The target was cytidylate kinase from the archaeal family Sulfolobaceae, an enzyme that phosphorylates cytidine monophosphate; the sequence used may represent a single domain. The site was a mostly helical surface mixing aliphatic, aromatic and polar side chains.

Target sequence: MIIVVSGPSGSGKTTIARSISAKYGFKFVSGGSIFREKANLKGVDILQFNKEAEKDFYIDKVIDKEILRQANEDNVVIESHIAGWILVNKSSVSIYLWAPLEERARRISKRDGITYQDALLSIIKREQSHYYRFWKYYGIDIQDTSLYDLVINTSKLTQEGVLQLIDIFLNLYQKR

Starting design, a 72-residue minibinder: MMEFIKEILKDFAKNSNGTFDDLEEELEKKKDGHADDGEEVEAFEKALHMVNYFKRQLSLKQFLEIQLKLLR

The binder faced the site mainly with its third and fourth helices. In each round a script mutated the incumbent, the best design so far. All structures and effects on binding described here came from prediction, and none from laboratory measurement.

## Round 1

The first variant was Arg56Thr/Gln67Tyr/Lys69His. In the binder, loop residue Arg56 grazed target Gln143, while on helix 4 Gln67 hydrogen-bonded to target Gln128 and Lys69 brushed target Gln117.

Compared with the incumbent, these mutations produced looser predicted binding and were dropped. The variant could not be placed reliably on the target. Losing the Gln67 hydrogen bond was one possible cause, but the three changes could not be separated.

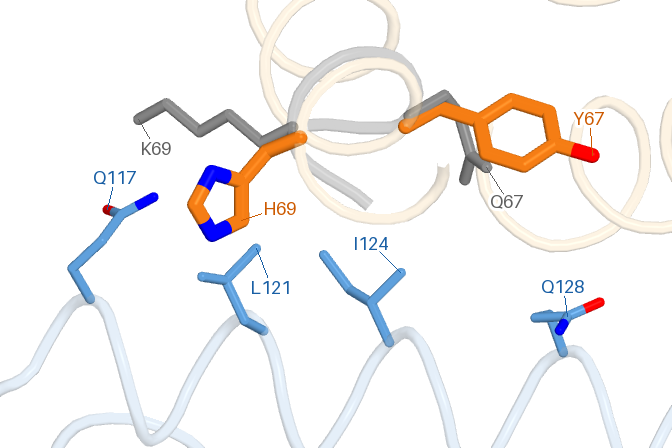
Lys69His and Gln67Tyr near target Gln117, Leu121, Ile124 and Gln128, with old side chains in gray, new ones in orange and target residues in blue. The close-ups each come from a single predicted structure, whose polar contacts are dashed; a bond that most other predictions lack is treated as absent in the text.

## Round 2

Next came Tyr53His/Gln67Phe/Leu70Glu. Binder Tyr53, on helix 3, lay against target Glu127, Tyr131 and Gln143, with a hydrogen bond to Glu127 and a backbone hydrogen bond to Gln143. Gln67 bonded to target Gln128, and Leu70 rested on target Leu121 and Lys125.

Of the two designs, the incumbent was by far the better predicted binder. No dependable pose emerged. Shrinking a well-connected ring, removing an amide and putting a charge beside a leucine could each have contributed.

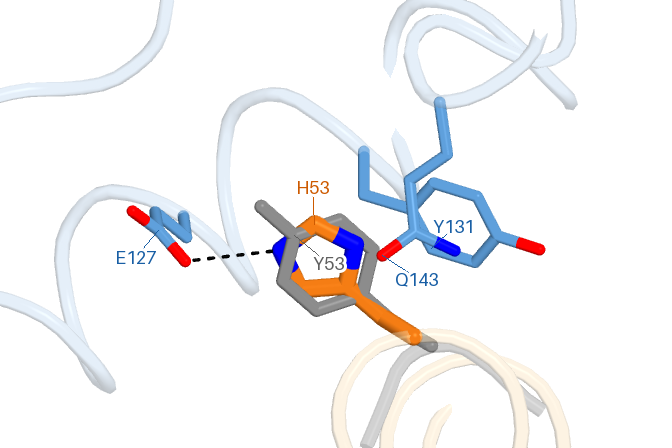
Tyr53His with target Glu127, Tyr131 and Gln143.

## Round 3

Met50Arg changed a helix 3 residue that leaned on target Gln128.

The variant was predicted to bind more tightly and became the incumbent. Arg50 still leaned on Gln128, and binder Phe54 gained contact with target Leu101. Arginine offers a long aliphatic stem with a charged tip, which may have suited this polar spot better than methionine, although no new hydrogen bond appeared.

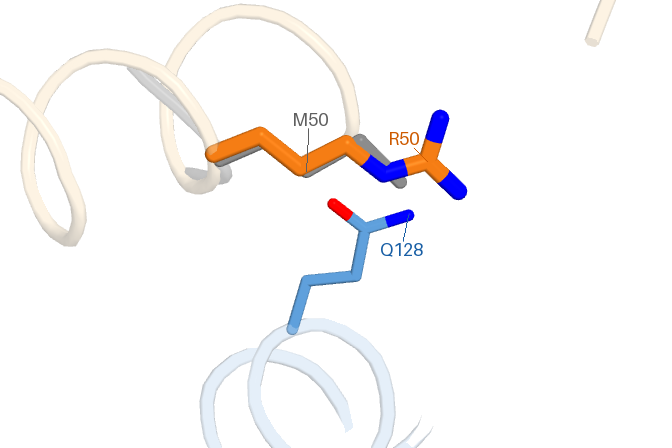
Met50Arg beside target Gln128.

## Round 4

Tyr53Trp replaced the binder tyrosine that bonded to target Glu127 and Gln143 and lay against Tyr131.

Predicted binding strength shrank, so Tyr53 stayed. Trp53 kept those interactions and also reached target Ile142, while binder Asn52 gained a backbone hydrogen bond to Gln143. The contacts did not explain the loss; the larger ring may simply have fitted less comfortably.

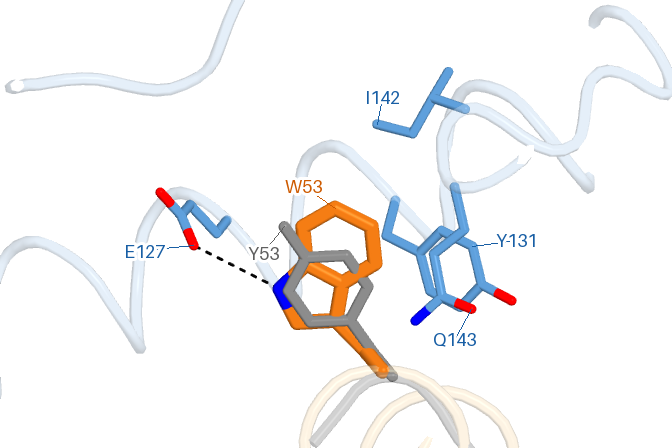
Tyr53Trp among target Glu127, Tyr131, Ile142 and Gln143.

## Round 5

This round tested Arg50Leu/Phe54Asn/Lys69Gly. Binder Arg50 touched target Gln128, Phe54 on the same helix covered target Leu101, Ile124 and Gln128, and Lys69 now lay against target Leu121.

With these mutations, predicted engagement was severely impaired, and the incumbent stood. Leu50 still met Gln128 and Asn54 hydrogen-bonded to it, but Gly69 made no lasting contact. Binder Leu58 shifted from target Leu101 to Ile124, Ile66 lost target Leu120, and Leu70 lost target Lys125. The pattern suggested a loosened hydrophobic patch, though no single mutation could be blamed.

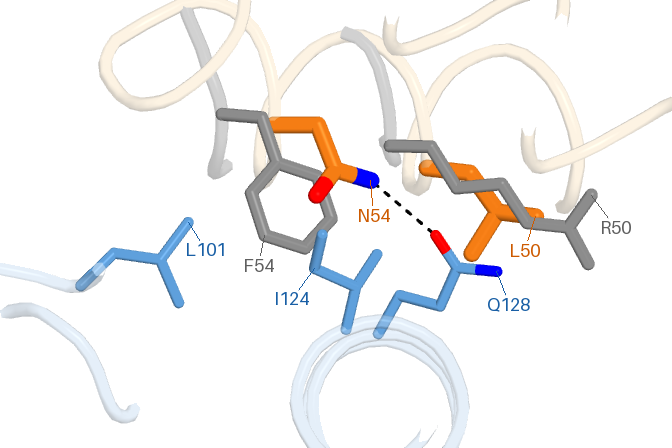
Phe54Asn and Arg50Leu with target Leu101, Ile124 and Gln128.

## Round 6

Glu42Trp/Arg50His/Ile66Pro altered both contacting helices. Binder Glu42, which paired with target Lys136 in the starting design, now hydrogen-bonded to target Tyr132. Arg50 met target Gln128, and Ile66 nestled against target Leu120, Leu121 and Ile124.

The upshot was much worse predicted binding, and the variant was discarded. Its position on the target was uncertain. Proline lacks the backbone NH that a helix needs, so Ile66Pro was a plausible cause, but it was not tested alone.

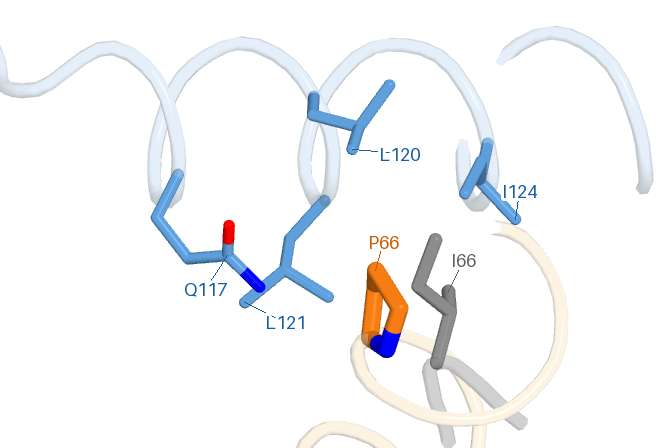
Ile66Pro facing target Gln117, Leu120, Leu121 and Ile124.

## Round 7

In Arg50Phe/Leu58Asn/Gln67Glu, two of the replaced binder residues touched target Gln128: Arg50 by packing and Gln67 by a hydrogen bond. Leu58, in the loop between helices 3 and 4, sat on target Leu101.

Relative to the incumbent, the set produced far looser predicted binding and was rejected. No trustworthy complex was obtained. Asparagine is a poor partner for leucine, and glutamate lacks glutamine's hydrogen-bond donor, but either could have mattered, as could the loss of Arg50.

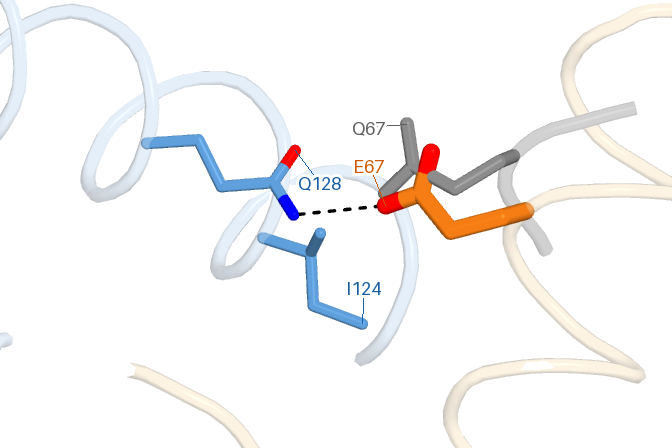
Gln67Glu near target Ile124 and Gln128.

## Round 8

Gly18Ala added a methyl group at a binder loop position that had no consistent contact with the target.

Neither design was the clearly better predicted binder, so Gly18 remained. Ala18 also stayed clear of the target, which probably explained why the change mattered so little.

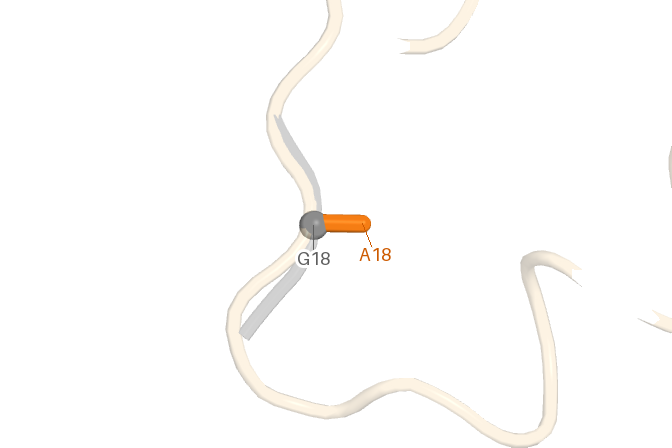
Gly18Ala, with no target residue close enough to be drawn.

## Round 9

Gln62Glu put a negative charge on helix 4, where the binder's glutamine only skimmed target Glu102.

The variant was predicted to bind about as tightly as the incumbent and was not adopted. Glu62 had no persistent target contact. Like charges might have repelled, but this position seemed too peripheral for that to count.

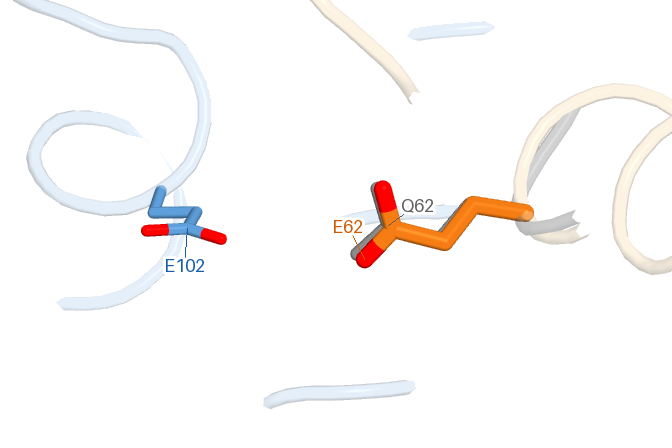
Gln62Glu near target Glu102.

## Round 10

Arg50Glu reversed the charge of the binder residue lying against target Gln128.

Computed binding strength fell, and Arg50 was retained. Glu50 still touched Gln128, so the contact alone did not account for the difference. Together with round 3, this suggested a preference for arginine's reach or positive charge.

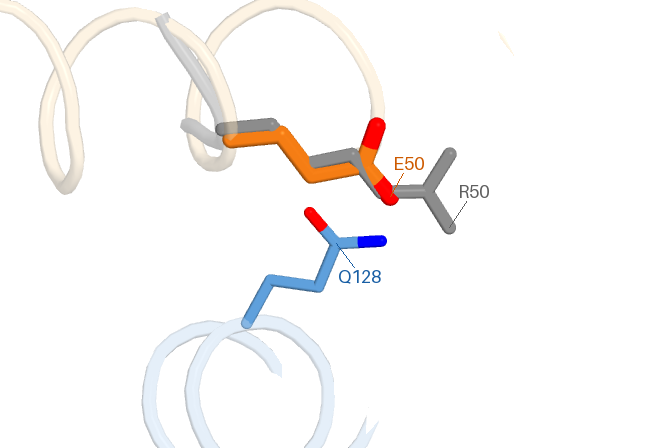
Arg50Glu beside target Gln128.

## Round 11

Gln57Trp enlarged a binder loop residue that lightly touched target Leu101, Arg104 and Gln143.

Engagement was predicted to be badly impaired, and the mutation was left behind. Trp57 pressed against target Trp98, Pro100 and Leu101, and binder Arg56 gained a hydrogen bond to Gln143, but Tyr53 lost its backbone bond to that same target residue. The bulky ring may have pushed the end of helix 3 out of its preferred position.

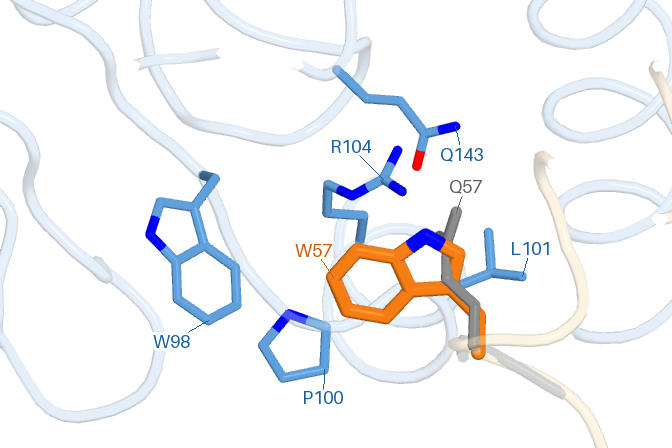
Gln57Trp with target Trp98, Pro100, Leu101, Arg104 and Gln143.

## Round 12

Asn52Ala removed a helix 3 side chain that hydrogen-bonded to target Tyr131.

In the prediction, the variant bound about as well, and the incumbent kept its place. Ala52 made only glancing contact with target Tyr131 and Gln143. The hydrogen bond was apparently worth little, or alanine's preference for helices offset its loss.

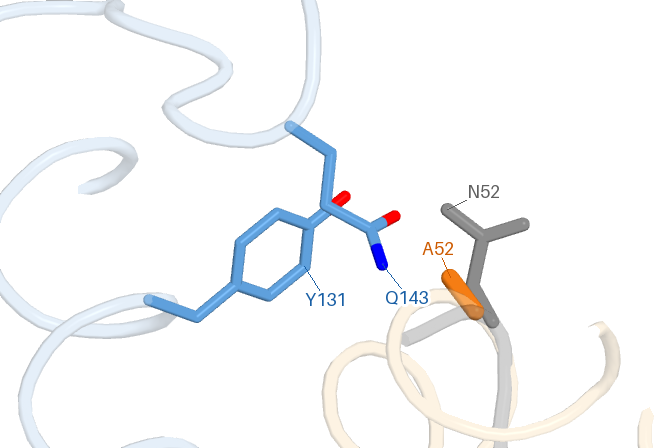
Asn52Ala near target Tyr131 and Gln143.

## Round 13

Tyr53Phe took the hydroxyl off the binder ring that bonded to target Glu127 and lay against Tyr131 and Gln143.

This produced looser predicted binding than the incumbent, so Tyr53 was kept. Phe53 preserved the packing and the backbone bond to Gln143 but lost the Glu127 bond, and binder Phe54 slipped off target Leu101. The hydroxyl probably helped. Since tryptophan had kept a Glu127 bond and still fared worse, ring shape seemed to matter too.

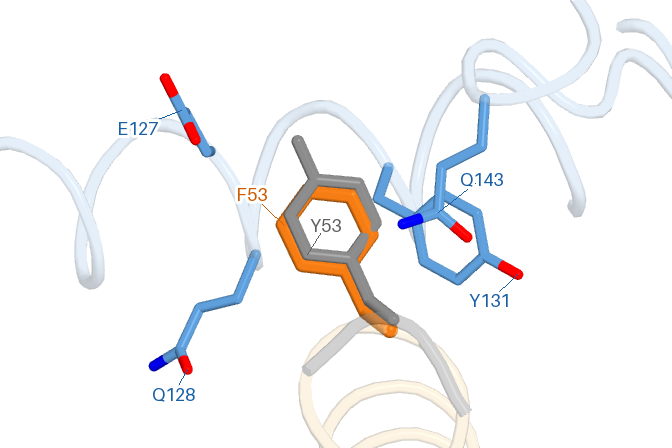
Tyr53Phe with target Glu127, Gln128, Tyr131 and Gln143.

## Round 14

His49Ser shortened a helix 3 residue that lay against the target's aromatic cluster of Tyr131, Tyr132 and Trp135.

Of the two, the variant was the better predicted binder, and it became the incumbent. Ser49 still touched both tyrosines but no longer reached Trp135. Histidine may have been crowded among the rings, with serine letting the helix settle, though the contacts did not show this directly.

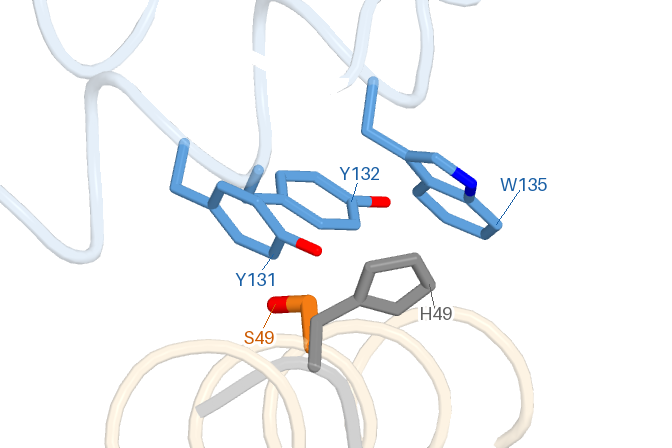
His49Ser facing target Tyr131, Tyr132 and Trp135.

## Round 15

Lys46Phe replaced a helix 3 lysine that rested on target Tyr132.

The variant was predicted to bind less tightly, so Lys46 stayed. Phe46 touched target Gln128 and Ser129 as well as Tyr132, yet the wider contact brought no benefit. A flexible, charged chain may have suited these polar neighbors better than a rigid hydrophobic ring.

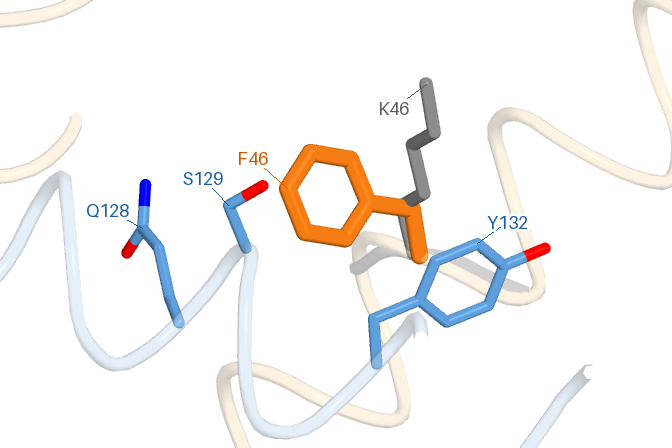
Lys46Phe with target Gln128, Ser129 and Tyr132.

## Round 16

Met1Pro/Lys10Arg/Lys69Ile combined changes at the binder's N-terminus, on helix 1 and on helix 4. Met1 and Lys10 made no regular contact with the target, and Lys69 in this incumbent just brushed target Gln117.

Predicted binding strength grew, and all three mutations were carried forward. Pro1 and Arg10 remained off the interface, while Ile69 settled against target Leu121. Extending the hydrophobic face of helix 4 was the likeliest explanation, but Lys69Ile was never isolated.

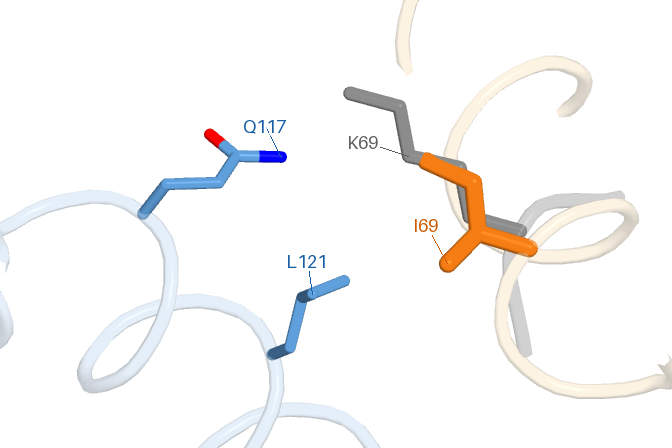
Lys69Ile near target Gln117 and Leu121.

## The final design

The best design overall was Met1Pro/Lys10Arg/His49Ser/Met50Arg/Lys69Ile. It was predicted to bind far better than the start, with a confidently modelled interface.

Final sequence: PMEFIKEILRDFAKNSNGTFDDLEEELEKKKDGHADDGEEVEAFEKALSRVNYFKRQLSLKQFLEIQLILLR

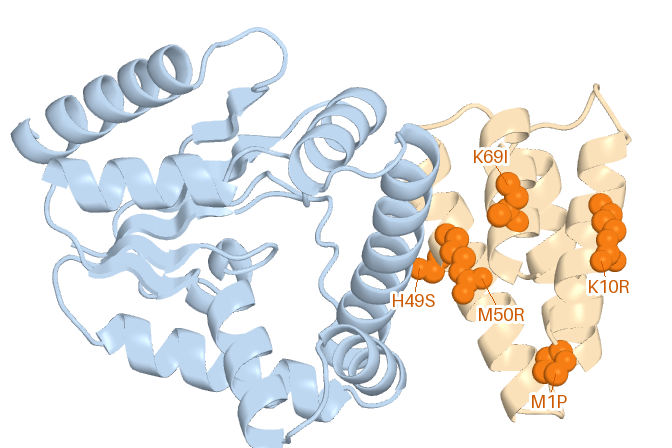
The final complex, with the target in pale blue, the binder in pale orange and side chains that differ from the start as orange spheres.

## What the target wanted

The predictions favored hydrophobic side chains over target Leu101, Leu120, Leu121 and Ile124, supplied by binder Phe54, Leu58, Ile66, Ile69 and Leu70. Variants that put polar residues or proline at 54, 58, 66 or 70 fared much worse, although always with other mutations present.

On helix 3, the clearest preferences were tyrosine at 53, bonded to target Glu127 and Gln143; arginine at 50, against target Gln128; a small serine at 49, against target Tyr131 and Tyr132; and lysine over phenylalanine at 46. Binder Gln67 hydrogen-bonded to Gln128, and every combination that replaced it lost ground. At the edge, binder Glu45 formed the final salt bridge to target Lys136. Positions 18, 52 and 62 tolerated the single changes tried.

The predictions argued against glutamate at 50 and against extra aromatic bulk at 46, 53 or 57. Those larger rings reached more of the target yet weakened modelled binding, whereas a smaller side chain at 49 strengthened it.